# Side-chain changes in a minibinder against a Helicobacter CheX-like protein

The target was a chemotaxis phosphatase CheX-like domain-containing protein from Helicobacter, or possibly one domain of it. Its site combined helical surfaces with neighboring loops.

Target sequence: MDIFAESFIEIIKGTTSLTPILTQDGIYSGYCSKISTQEEHFYFCFNYEFLLSLSTVMLFDDHPSEEDLVDLSKEIANLVIGHAKVLLAQKGVHIQITTPTSLGQTIPSHSLKGIHFAIQEGKCSMYKEHVC

Starting 82-residue binder: GEEEKKQRRKDFKKALEEMEEIRKLLKEKLEKSKDPKERELLKKVIEANKILYDIYKEFFDYGNTAGLETLMFVVRVFEKQL

In silico complex, binder last:
């Protein structure tokens, strides 16, 4: 399991106090966001239930707006890749990361390799592709 | 450029200070609360504020201000808990 996947698990645990369950099935649509390093583009997808759980547990908001859910999808991408940056720096590896952006409802390709998690009824996926 | 990066660091630091001030005010509210349900909620909100503060402080310490706008969103949400 690479350091970005490790970061994803740690962020979910730290923000929700729930242990994510690794799943075989990914999602390609929902609330999607992108954040990049010099070498890779990272694409995240979250279903409504995932972001609602996060909003309820972490932000104490049971009624997040559509804009809040979009913001949360970007925030989680930033937390995951930002924490991975710290973990890499501790090993002497330094990366630059972009501001996270929303991709709307879907990611650009359904053929990308990814890692997938569930928390209760919430589902999320992180995909990556090499920057050419 | 370099001036824009300096301004983002200043804004990020200010947002972190706001998170700390909100946590202080929440602790004061907890000290005055006599409702067990409210006290339980306030303890959870204070803990969540600290967890997020520590994460964003770590980002700041490692020179990552890419999430400034999202941190500002988080600040507004915790302000609502006051």
């Amino acid at each position: 399991m690479d350091i970005f996947a490790e970061s994803f698990i740690e962020i979910i645990k730290g923000t929700t106090s729930l242990t994510p369950i690794l799943t075989q099935d990914g999602i390609y649509s929902g609330y999607c966001s992108k954040i990049s390093t010099q070498e890779e583009h990272f694409y995240f997808c979250f279903n409504y239930e995932f972001l609602l759980s996060l909003s309820t547990v972490m932000l104490f908001d049971d009624h997040p707006s559509e804009e809040d859910l979009v913001d949360l999808s970007k925030e989680i991408a930033n937390l995951v890749i930002g924490h991975a940056k710290v973990l890499l720096a501790q090993k002497g590896v330094h990366i630059q990361i972009t501001t996270p952006t929303s991709l709307g409802q879907t990611i650009p390709s359904h053929s990308l390799k990814g890692i997938h998690f569930a928390i209760q009824e919430g589902k999320c996926s992180m995909y990556k592709e090499h920057v050419c | 450029g370099e001036e824009e990066k300096k301004q983002r660091r200043k804004d990020f630091k200010k947002a972190l200070e706001e998170m700390e001030e909100i946590r202080k005010l929440l602790k004061e509210k907890l000290e005055k609360s006599k409702d067990p349900k409210e006290r339980e909620l306030l303890k959870k909100v204070i803990e969540a504020n600290k967890i997020l503060y520590d994460i964003y402080k770590e980002f700041f310490d490692y020179g990552n201000t890419a999430g400034l706008e999202t941190l500002m969103f988080v600040v507004r949400v915790f302000e609502k808990q006051l």

The site's helices included target T15, L59, E75, N78, L79, K85 and V86, while its loops supplied F60 and I97 to P100. The binder faced it with helices 2 and 3 and their connecting loop. All structures and binding changes were computed, and none was checked by experiment. Each round modified the baseline, the best design up to that point.

## 1. N64Q

The loop swap N64Q was predicted to bind far better and became the baseline. Asparagine had only grazed the target, whereas the longer glutamine hydrogen-bonded to target K85 and lay against I97. Binder Y56 and the A66 backbone also gained hydrogen bonds, to target N78 and T99 respectively, so the benefit may have involved reseating the surrounding region.

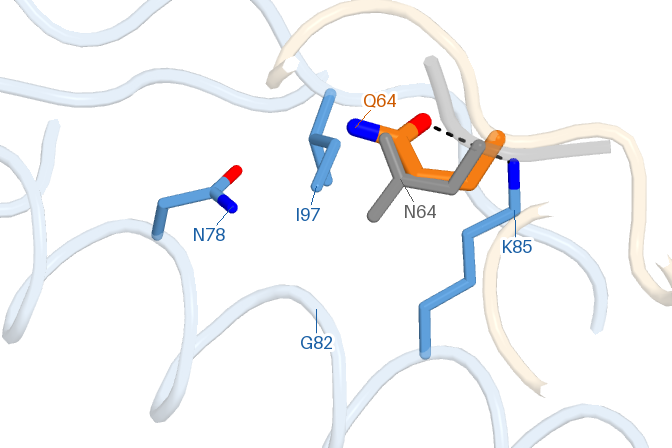
N64Q near target K85 and I97, with the old side chain gray, the new one orange and target residues blue. These views use one predicted model apiece and draw its polar contacts as dashes; the description keeps to bonds found in a majority of the models.

## 2. A48K/T70N

The calculation favored A48K/T70N, and both swaps were carried forward. On helix 2, K48 kept alanine's contact with target F60 and added a hydrogen bond to the T15 backbone. On helix 3, N70 still rested against target N78 and P100 but gave up threonine's hydrogen bonds to E75 and N78. Neither swap could be credited alone.

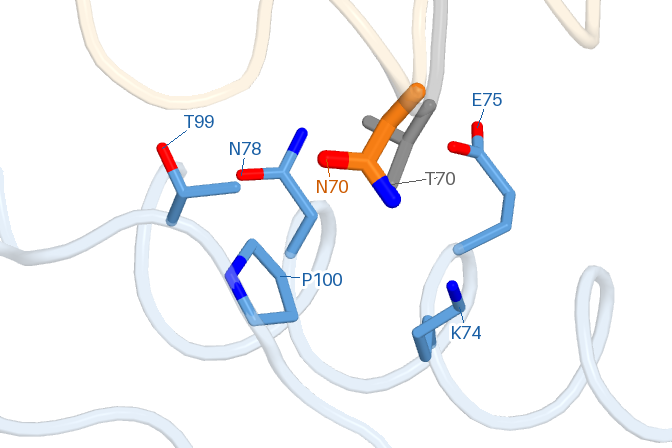
T70N beside target E75, N78 and P100.

## 3. N70S

N70S was expected to hurt and was discarded. Serine retained the contact with target N78 but not P100, suggesting that it was too short to span them.

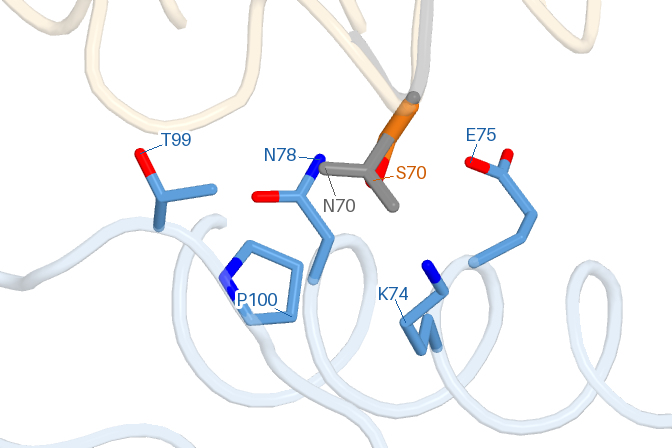
N70S beside target N78 and P100.

## 4. Y56Q/E58D

Y56Q/E58D, on helix 2, left predicted binding about the same and was not kept. Glutamine preserved tyrosine's hydrogen bond to target E75 but lost the bond to N78 and the packing against L79. Aspartate withdrew from target V86. New contacts elsewhere, including binder I55 against target I11, may have compensated.

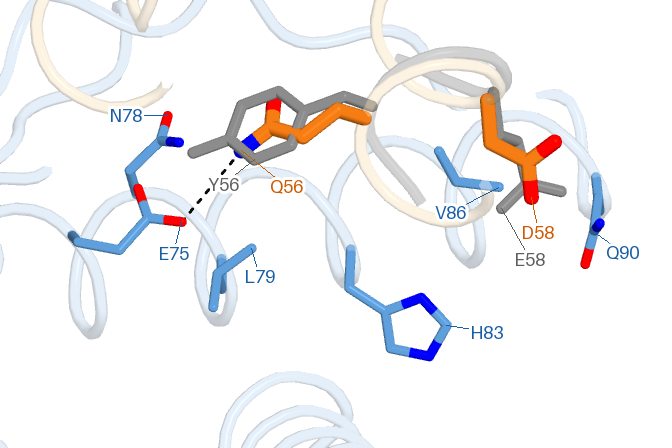
Y56Q/E58D near target E75, N78, L79 and V86.

## 5. E58D

Alone, E58D was also neutral in the calculation, and the baseline stood. The shorter acid only brushed target V86, implying that glutamate's contact there contributed little.

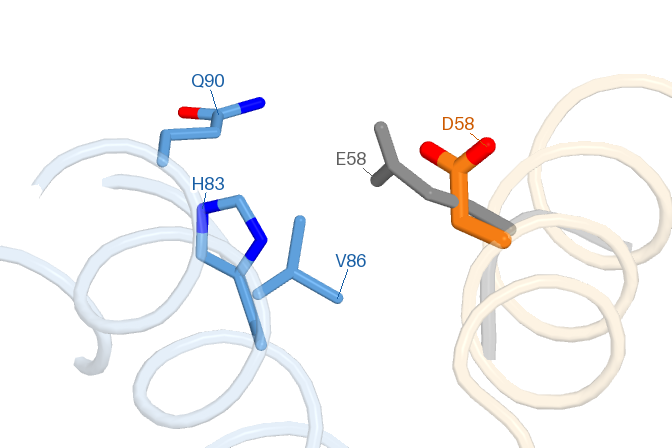
E58D beside target V86.

## 6. L52K/A66Y

L52K/A66Y was strongly disfavored by the calculation and rejected. On helix 2, lysine traded leucine's hydrophobic contact with target L79 for a salt bridge to E75. In the loop, tyrosine touched target I97 but lost alanine's contact with T98, and binder Y56 lost its bond to target N78. The bulky ring may have displaced the loop, although the lysine could also have been responsible.

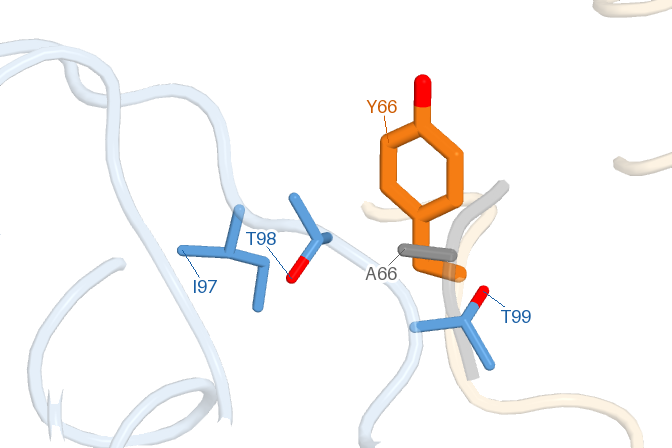
A66Y beside target I97, T98 and T99.

## 7. G67S

The loop swap G67S was predicted to bind far worse and was dropped. Both residues made only marginal target contact, but binder A66 lost its packing against target I97, as did Y56 against E75. Glycine permits backbone angles that other residues resist, and the loop plausibly depended on that freedom.

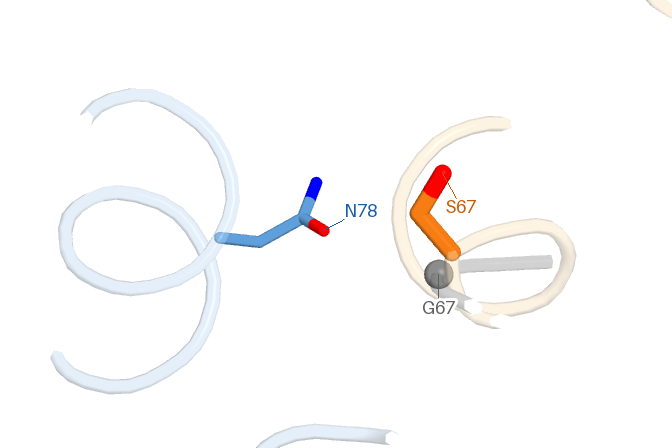
G67S near target N78.

## 8. G63A/A66S

G63A/A66S was expected to hurt greatly, so neither loop swap was retained. Position 63 stayed at the fringe of target K85, while S66 added hydrogen bonds to the backbone of target I97 and T98. However, binder L52 left target L79, and binder V77 and Q81 left target F60. An altered loop may have shifted the helices away from these hydrophobic residues.

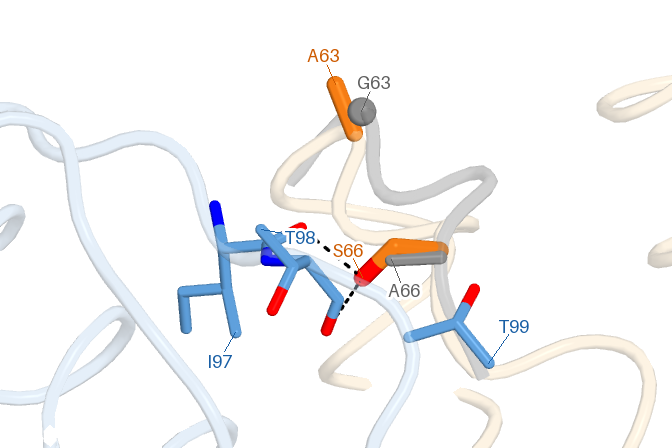
G63A/A66S near target I97, T98 and T99.

## 9. I51M

Predicted binding was essentially unchanged by I51M, which was not adopted. The flexible methionine on helix 2 kept isoleucine's contact with target T15 and also reached G14, apparently without benefit.

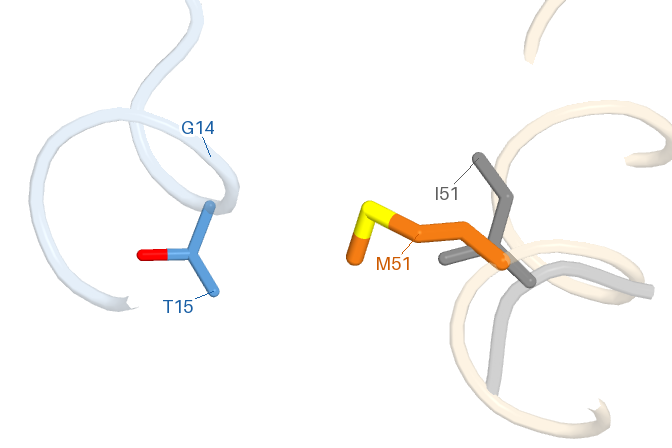
I51M beside target G14 and T15.

## 10. K48I

K48I made no clear difference to the prediction, and lysine stayed. Isoleucine still lay against target F60 but could not hydrogen-bond to the T15 backbone. That bond therefore seemed dispensable, hinting that T70N had mattered more in round 2.

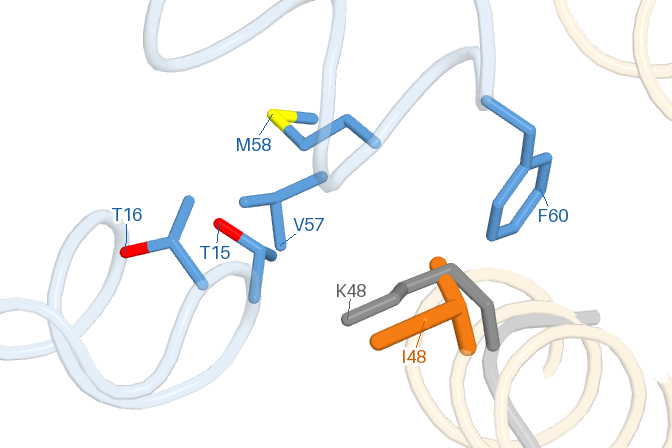
K48I between target T15 and F60.

## 11. Y56T/F73Y

The calculation disfavored Y56T/F73Y, and it was set aside. The short threonine lost all of Y56's steady target contacts. On helix 3, Y73 remained against target L59 and D71 but no longer met E75. Contacts with target L79 and F60 were also lost elsewhere, and the cost could not be divided between the swaps.

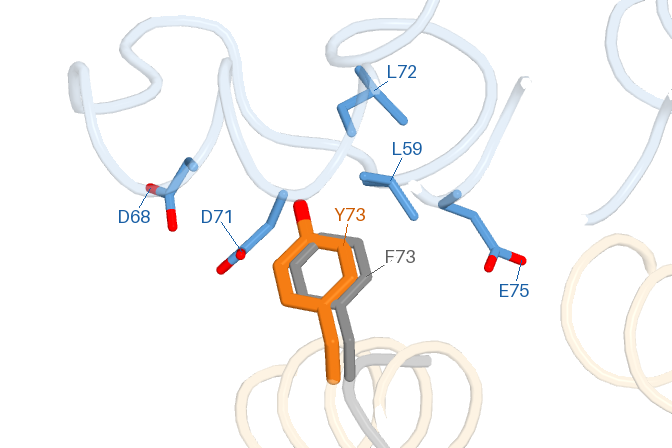
F73Y near target L59, D71 and E75.

## 12. K48Y/F73L

K48Y/F73L was predicted to bind worse and was not kept. Y48 spread across target T15, M58 and F60 but lacked lysine's hydrogen bond. The smaller L73 touched only target D71, relinquishing L59 and E75. Because position 48 had tolerated isoleucine, losing the phenylalanine ring was a plausible, though unproven, cause.

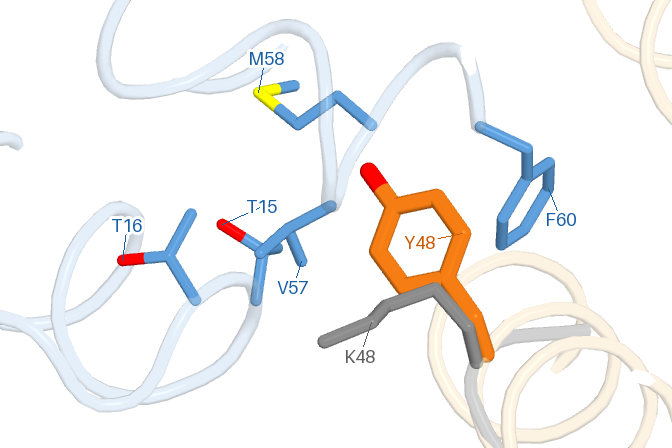
K48Y near target T15, M58 and F60.

## 13. A66L/E69A

A66L/E69A was expected to hurt substantially and was rejected. Despite its size, leucine merely skimmed target I97 and T98, where alanine had nestled, suggesting a poor fit. At the start of helix 3, A69 lost glutamate's faint contact with target T99.

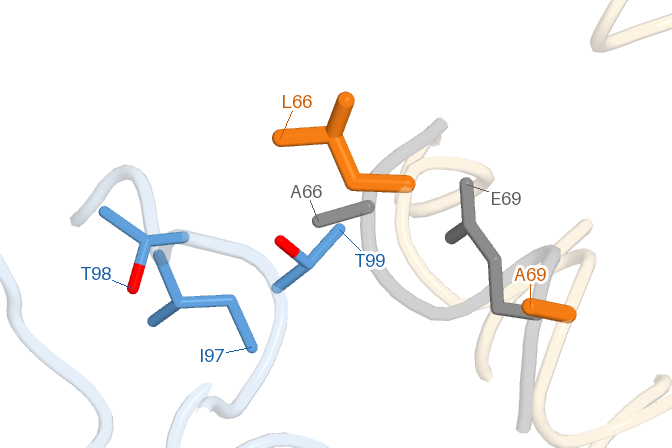
A66L/E69A near target I97, T98 and T99.

## 14. E69T/N70T

The calculation strongly disfavored E69T/N70T, leaving the baseline in place. T69 had no steady partner, and T70 regained hydrogen bonds to target E75 and N78 while losing P100. Binder L52, A66 and V77 also lost hydrophobic contacts. Adjacent β-branched residues may have strained the start of the helix.

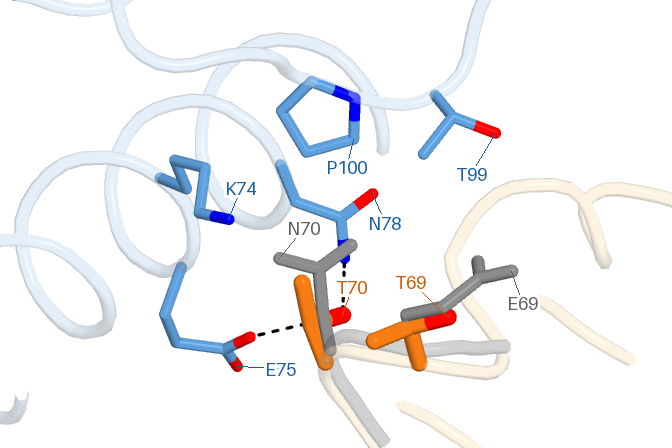
E69T/N70T near target E75, N78, T99 and P100.

## 15. F59L/A66S

F59L/A66S was predicted to bind far worse and was discarded. On helix 2, phenylalanine had covered target L79, G82, H83 and V86, whereas leucine reached only G82. S66 exchanged packing against target I97 and T98 for a hydrogen bond to N78. Either loss of nonpolar contact could have been costly.

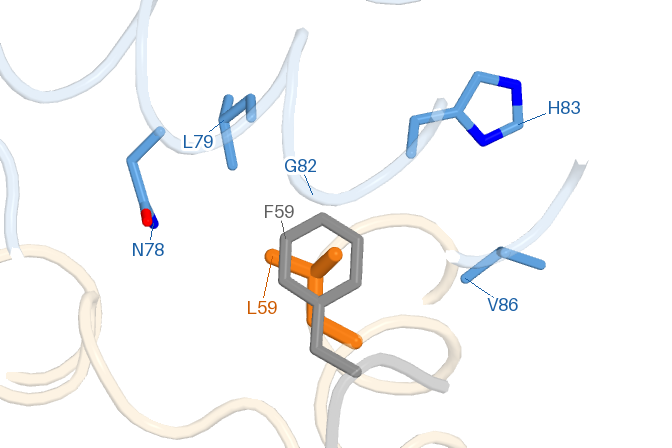
F59L near target L79, G82, H83 and V86.

## 16. D54K/Q64N

D54K/Q64N was expected to help and became the baseline. Position 54, on helix 2, had no steady target contact before or after. The restored N64 lay against target K85, whereas Q64, by then lacking its earlier hydrogen bond, had touched I97. These contacts did not explain the gain. Lysine may have complemented the target's net negative charge, and glutamine's early advantage may have depended on context.

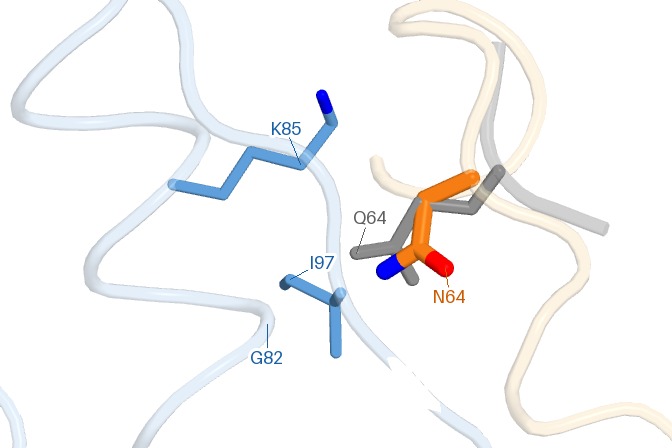
Q64N near target K85 and I97.

## 17. Y56P/F59Q

Y56P/F59Q was strongly disfavored by the calculation and dropped. No reliable bound arrangement emerged, so new contacts could not be assigned. The swaps removed both aromatic rings from target L79, and proline probably also disrupted helix 2.

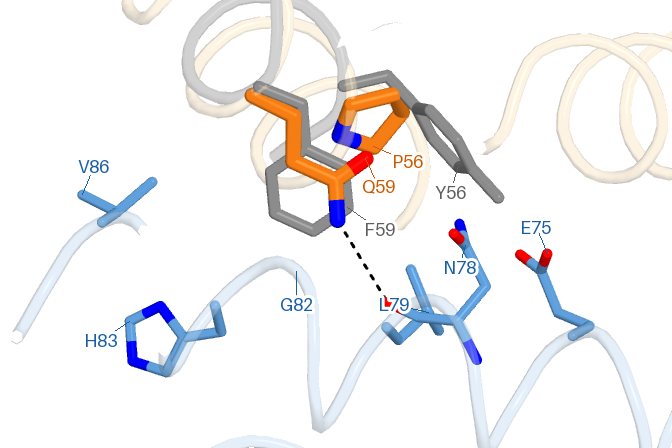
Y56P/F59Q with target E75, N78, L79 and H83.

## 18. L52E/E69P

L52E/E69P was predicted to bind about as well as the baseline and was not adopted. E52 gave up leucine's contact with target L79 and approached the like-charged E75, while P69 settled against target T99. Proline often suits a helix's first turn and may have offset a penalty at position 52.

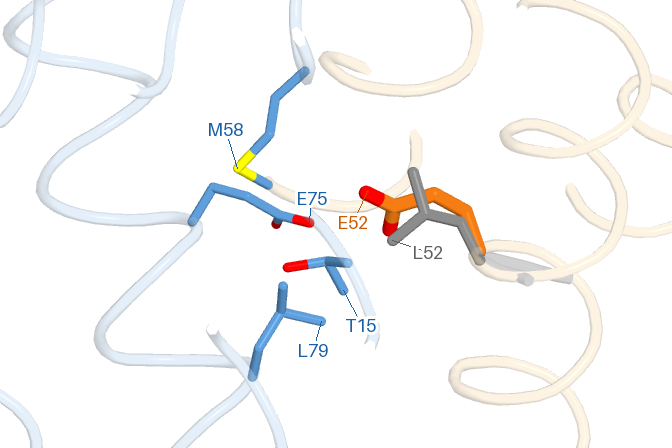
L52E near target E75 and L79.

## The resulting design and the target's preferences

The best design came from round 16 and was predicted to bind far better than the start, with a confidently modelled interface. It carried A48K, D54K and T70N, with position 64 back at asparagine.

Final sequence: GEEEKKQRRKDFKKALEEMEEIRKLLKEKLEKSKDPKERELLKKVIEKNKILYKIYKEFFDYGNTAGLENLMFVVRVFEKQL

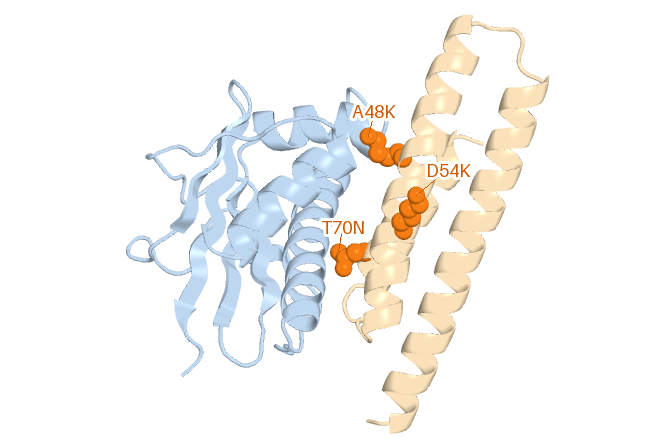
The final complex, with the target pale blue, the binder pale orange and side chains differing from the start as orange spheres.

The predictions favored aromatic coverage of the target's helices, with binder F59 over target L79, G82 and H83, and binder F73 over target L59 and E75, although both were changed only in pairs. Binder Y56 combined packing with hydrogen bonds to target E75 and N78, and glutamine was a tolerated substitute. Binder V45, V77, F78 and Q81 surrounded target F60 but were never varied.

Against target I97 to P100, the calculations favored a compact binder loop with A66 and G67, followed by N70. Serine at 67 or 70 was disfavored, as was every pair that replaced A66. Binder positions 48, 51 and 58 were more permissive, and the preference at 64 appeared to depend on context. The changes to avoid were those that crowded or stiffened the loop or stripped away aromatic coverage, since added hydrogen bonds or a salt bridge repeatedly failed to rescue predicted binding.